How does a small helical protein grip a surface where an exposed phenylalanine, methionines and a leucine lie among polar side chains and backbone groups? It has to cover the greasy atoms without crowding them, while giving partners to any polar groups it takes away from water. That is the problem posed by this site on hydroxysteroid dehydrogenase-like protein 2 from Bacteroidota. All structures and binding changes described here are computed predictions, not laboratory measurements.

Target sequence: MNVREFLMDLPSKISPEAIEGKESLFHFLISGEEGGNFTARIKDGKAEVIEGLEDEPKCVIKTSDSVFSKILSGKQNPQMAVFTGKLKISNLSEMMKFAKVLGLM

Starting binder sequence: SEKEILDALYKKILGIVKKLAKADKEMKADYEEAYENIKKVFKILKPSELDELRVYLAIAENIREGYLRRVNN

Structure prediction before any mutation:
Amino acid sequence: MNVREFLMDLPSKISPEAIEGKESLFHFLISGEEGGNFTARIKDGKAEVIEGLEDEPKCVIKTSDSVFSKILSGKQNPQMAVFTGKLKISNLSEMMKFAKVLGLM
Amino acid sequence: SEKEILDALYKKILGIVKKLAKADKEMKADYEEAYENIKKVFKILKPSELDELRVYLAIAENIREGYLRRVNN
């Protein structure tokens, strides 16, 4: 599954229980020809993902299309990707609250 | 102080990574890359961002535990 398909389909895969009572906003800056910029918004028991960068993010996630794809397919340990700087996260504490929901841990 | 705690966490994280680089030859290059990245992260962290290093320490401990499980089996 490519990066765009995963992110754009993410709201349909998130259970309301996983995000109940939670609010956050993420920017995904995915480099490479199969990457893109995305905004993920979590509010009022709902998740939304759009193309482009909107609003003020609580957390910015930067990586390459290849690294992100490997994480999604289980070929790259996401914790090791953070450790080596291949997955750059501006607010690890915020990301850890949503890691499973976002497919990153 | 927050700076002293931040310095102590940084040294502990790098210590774990350095020991893993020596012990886990298969992943040595990855740990060396992590060592350099963590040095860069520390240079830009403010004392008020202490919690970010605590997350890095938790990650370091989890990676070490995973290694120890592999070699003890």

The binder has 73 residues in three helices. Every mutation is in the binder, and every residue numbered above 73 belongs to the target. In the starting model, binder side chains from all three helices surround target F83. Helix 2 also meets target M80, T84 and K86, while helix 3 reaches Q79, L92 and their neighbours. Each mutant is compared with the parent sequence, meaning the best design so far.

What is the verdict on V17I with E52I?

Prediction: Neutral, so the parent sequence stays. In helix 1, I17 rests against target F83 as valine does. In helix 3, E52 lies against target N91 and L92 and hydrogen bonds to the backbone of L92 and S93, whereas I52 only grazes L92. New contacts from binder I13 to F83 and I59 to V82 may offset that loss.

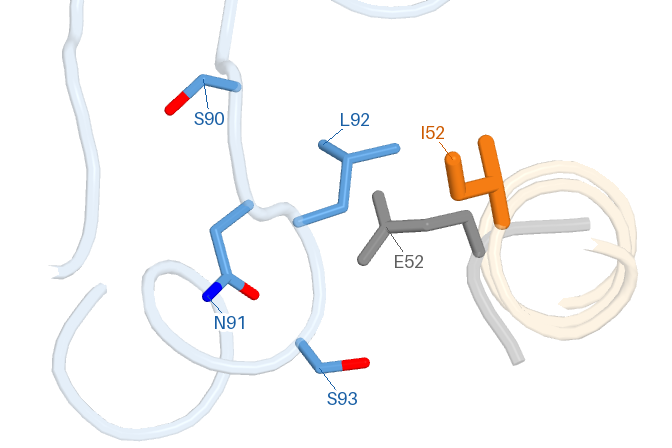
E52I beside target S90, N91, L92 and S93, with the old side chain in gray, the new one in orange and target residues in blue. These views use one predicted model apiece and draw its polar contacts as dashes; some don't hold up in repeat predictions, and the text doesn't count them.

Is complex formation with the target favoured or disfavoured by I38L?

Prediction: Favoured, and I38L joins the parent sequence. Both side chains reach from helix 2 to target F83. Binder V55 gains contact with S93 and I59 with L92, while Y56 leaves V82. Leucine matches isoleucine in size but branches farther from the backbone, so the gain probably reflects shape or leucine's greater ease in a helix.

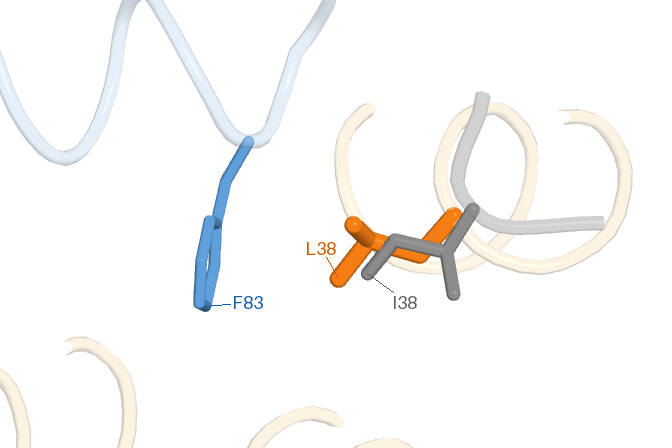
I38L beside target F83.

Does M27T with I59S hurt or help binding to the target?

Prediction: It hurts greatly, and the mutant is set aside. No reliable bound arrangement emerges. In the parent sequence, loop residue M27 has no steady target contact, but I59 in helix 3 spans target Q79, F83 and L92. Putting a small polar serine into that largely hydrophobic patch is the likelier cause, though the mutations are not separated.

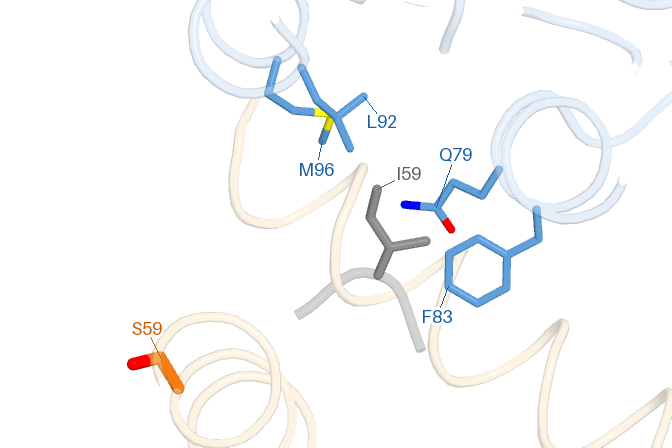
I59S laid onto the pose of the parent sequence, with target Q79, F83, L92 and M96.

What is the verdict on A34W with N37M?

Prediction: Strongly detrimental, so neither is kept. The mutant cannot be placed on the target with confidence. In the parent sequence, both helix 2 residues touch target F83 and T84, and N37 hydrogen bonds to the F83 backbone. Tryptophan may be too large for an alanine's space, and methionine's side chain cannot donate that bond.

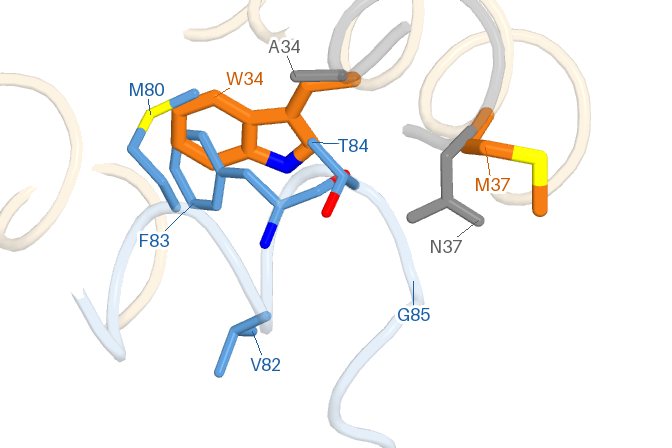
A34W and N37M laid onto the pose of the parent sequence, with target M80, V82, F83, T84 and G85.

Do V17W and Y31F favour or disfavour complex formation?

Prediction: They strongly disfavour it and are dropped. How this mutant would sit on the target is uncertain. Before mutation, V17 touches target F83, and Y31 in helix 2 touches M80. Crowding by the bulky tryptophan is plausible, although losing the tyrosine hydroxyl could also matter.

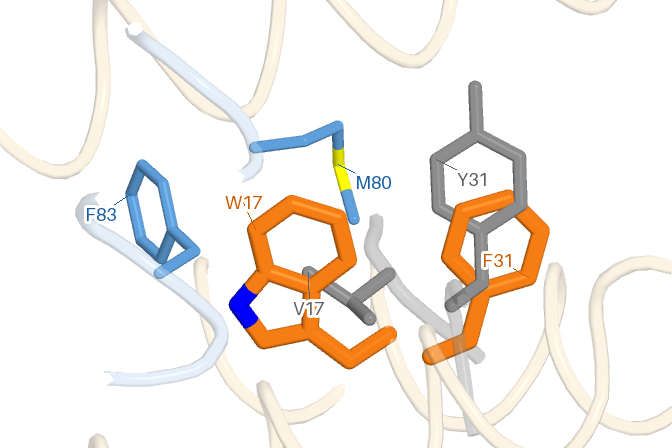
V17W and Y31F with target M80 and F83.

Does N62S hurt or help binding?

Prediction: Neither, and the parent sequence keeps N62. Serine at this helix 3 position preserves the hydrogen bond to target Q79, while binder N37 loses its packing against F83. Either small polar side chain appears able to partner the glutamine.

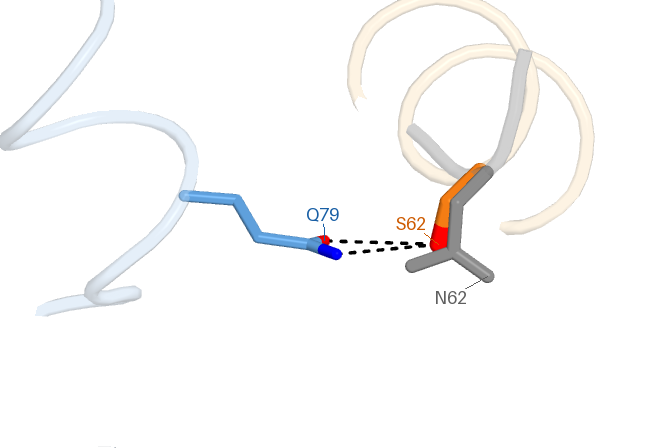
N62S beside target Q79.

What is the verdict on I44K with V55A?

Prediction: Beneficial, and both are carried forward. Position 44 in helix 2 has no steady target contact before or after. In helix 3, A55 keeps valine's contacts with target L92 and S93, while binder I59 gains M96 and N62 now also packs against Q79. The smaller residue may let helix 3 settle closer, but a contribution from K44 cannot be excluded.

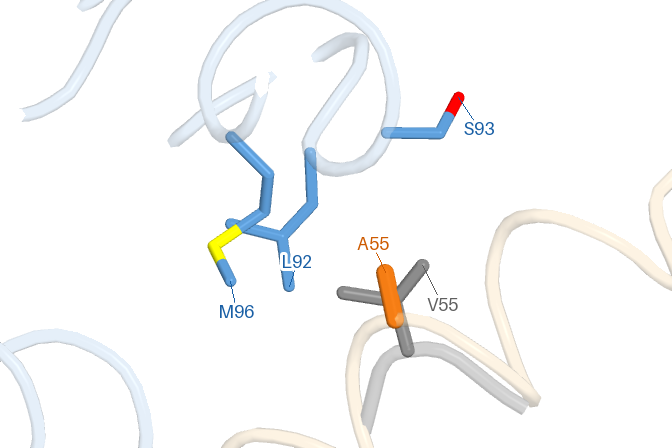
V55A with target L92, S93 and M96.

Is complex formation favoured or disfavoured by N37H with A55V?

Prediction: Disfavoured, so the parent sequence stands. H37 touches target F83, T84 and G85 but lacks asparagine's hydrogen bond to the F83 backbone. V55 still meets L92 and S93, yet binder I59 loses M96. This fits a preference for alanine at 55, although the missing bond could equally explain the decline.

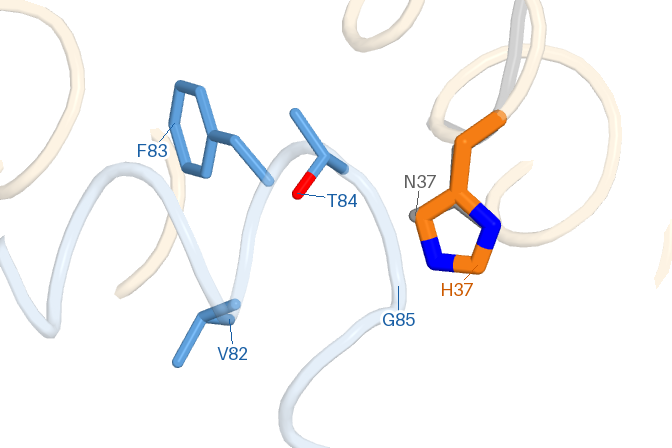
N37H with target V82, F83, T84 and G85.

Do N37S and Y56F together hurt or help binding?

Prediction: They hurt severely, and neither is retained. The shorter S37 still touches target T84 but makes no bond to the F83 backbone. In helix 3, F56 keeps tyrosine's contacts with F83 and L92 and adds V82. Packing of binder A55 against S93 and N62 against Q79 disappears. The added hydrophobic contact apparently cannot make up for losing the asparagine amide, the tyrosine hydroxyl or both.

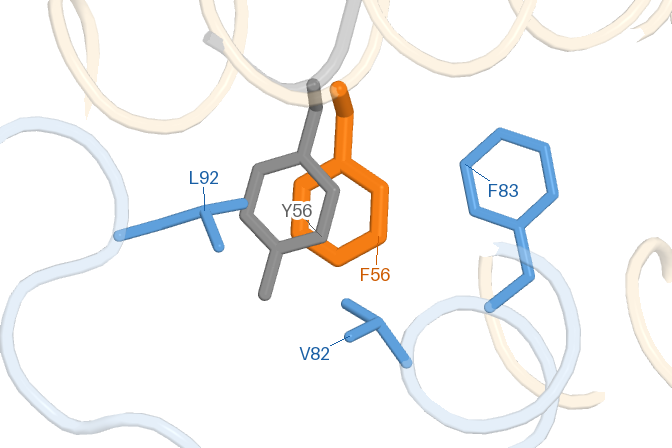
Y56F with target V82, F83 and L92.

What is the verdict on E33K with N37G?

Prediction: Highly detrimental, and the pair is discarded. E33 in helix 2 forms a salt bridge with target K86. K33 keeps the contact with T84 but loses the bridge, bringing a positive charge near another. G37 gives up both T84 and the bond to the F83 backbone, and glycine may also loosen the helix. Either mutation could account for the fall.

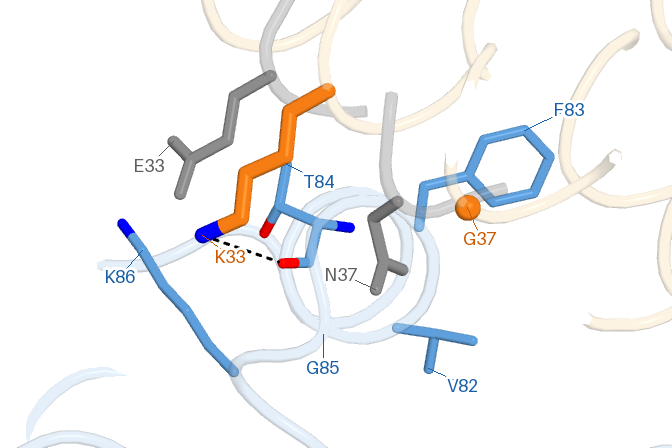
N37G and E33K with target V82, F83, T84, G85 and K86.

Do E52R and A60L favour or disfavour the complex?

Prediction: They disfavour it by a wide margin and are not kept. R52 loses glutamate's hold on target N91, L92 and S93. L60 in helix 3 still touches F83, but binder V17 no longer does, A55 leaves S93, and N62 loses its bond to Q79. Meanwhile, binder M27 and D30 meet M80. Such scattered changes suggest a shifted binder, perhaps pushed by the larger leucine.

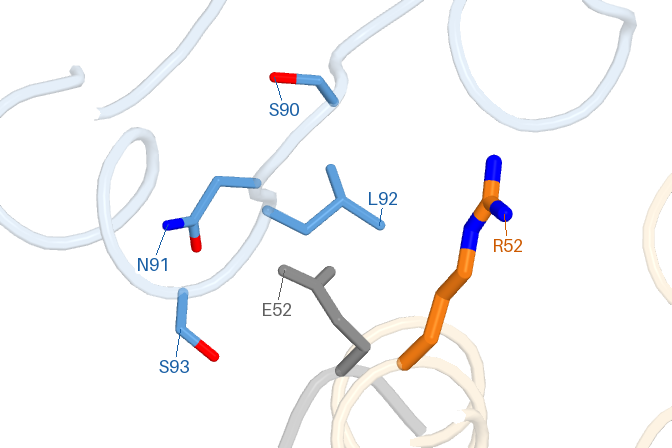
E52R with target S90, N91, L92 and S93.

Does I13T with D30E hurt or help binding?

Prediction: Neither, leaving the parent sequence unchanged. Position 13 in helix 1 has no steady target contact in either form. D30 in helix 2 only brushes target M80 and T84, while the longer E30 rests against M80. Binder N62 loses its packing against Q79. These changes at the rim seem minor, or may cancel.

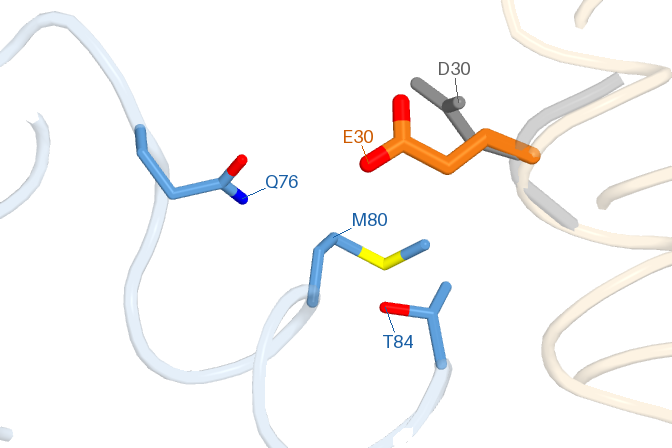
D30E with target Q76, M80 and T84.

What is the verdict on L38F?

Prediction: Detrimental, so L38 stays. F38 still contacts target F83, and binder I13 now reaches it too, but A55 loses S93. Leucine thus outranks both isoleucine and phenylalanine here, suggesting that fit beside the target's ring matters more than size or aromatic character.

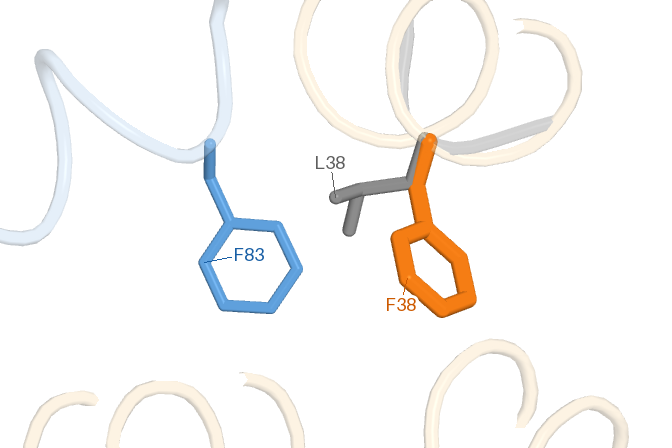
L38F beside target F83.

Is complex formation favoured or disfavoured by D51G with I59F?

Prediction: Disfavoured, and both are left behind. In helix 3, D51 hardly reaches target S93, whereas G51 hydrogen bonds to it through the backbone. F59 keeps isoleucine's contacts with Q79, F83, L92, M96 and M105 and adds V82, while binder A55 loses S93. The contacts do not readily explain the decline, though ring bulk or glycine's flexibility might.

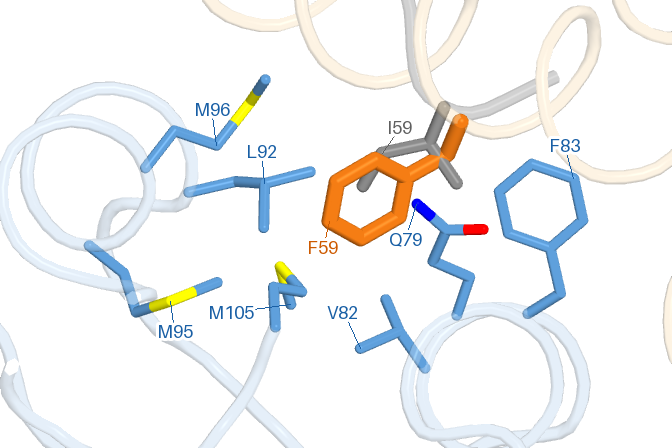
I59F with target Q79, V82, F83, L92, M95, M96 and M105.

Do A34T and E52V hurt or help binding?

Prediction: They hurt badly, and the parent sequence remains. T34 touches target F83 as alanine does, but V52 loses the contacts with N91, L92 and S93. Binder L38 also leaves F83, A55 leaves S93 and I59 leaves M96, while M27 gains M80. Since E52I is tolerated in an earlier pairing, losing glutamate may not be the whole cause. The branched threonine may also disturb packing around F83.

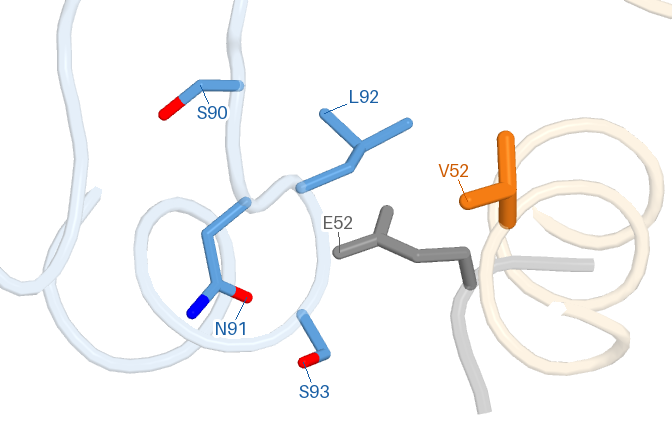
E52V with target S90, N91, L92 and S93.

What is the verdict on V17F with A60G?

Prediction: Detrimental, so neither goes forward. F17 keeps valine's contact with target F83 and extends to M80, while G60 retains only a trace of alanine's contact with F83. The lost methyl group, a more flexible helix or crowding at 17 could each contribute.

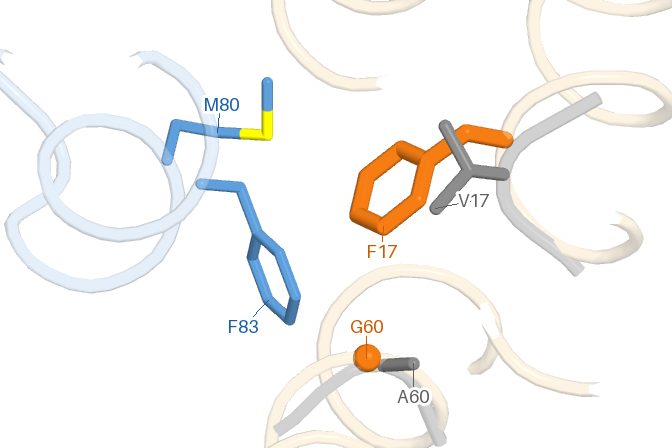
V17F and A60G with target M80 and F83.

Is complex formation favoured or disfavoured by L6H with Y10V?

Prediction: Favoured, and both enter the parent sequence. Neither helix 1 position makes steady contact with the target before or after mutation, so the contacts do not explain the gain. An effect on how the binder's own helices pack is possible.

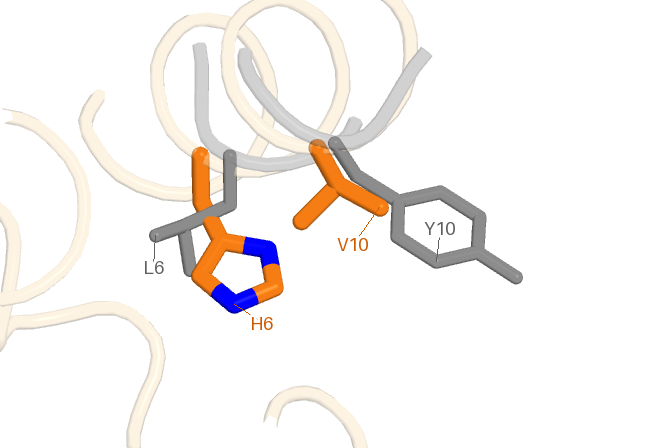
L6H and Y10V, with no target residue near enough to be drawn.

That last mutant is the best design overall, carrying L6H, Y10V, I38L, I44K and V55A. Its predicted binding ranks far above that of the starting binder, and its interface is modelled with confidence.

Final binder sequence: SEKEIHDALVKKILGIVKKLAKADKEMKADYEEAYENLKKVFKKLKPSELDELRAYLAIAENIREGYLRRVNN

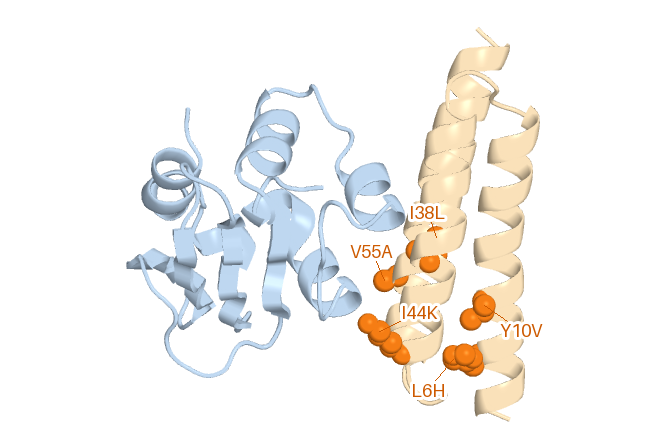
The whole final complex, with the target in pale blue, the binder in pale orange and side chains that differ from the start as orange spheres.

For this target, the predictions favour a close-fitting hydrophobic pocket around its F83, built from binder V17, A34, L38, Y56, I59, A60 and I63, with Y31 against target M80. Leucine at 38 has the clearest support because it is tested alone. Paired mutations suggest alanine at 34, 55 and 60, a modest aliphatic side chain at 17, and isoleucine at 59, where it reaches target L92, M96 and M105.

Around that pocket, the predictions favour matched polar partners: binder N37 for the target's F83 backbone, E33 for K86, and asparagine or serine at 62 for Q79. Every mutant lacking N37 ranks lower, though each carries a second mutation. E52 suits the backbone of target L92 and S93 but is not always required. The changes to avoid, on this computed evidence, are extra bulk around F83, serine at 59, a positive charge facing K86, and glycine in the contacting helices.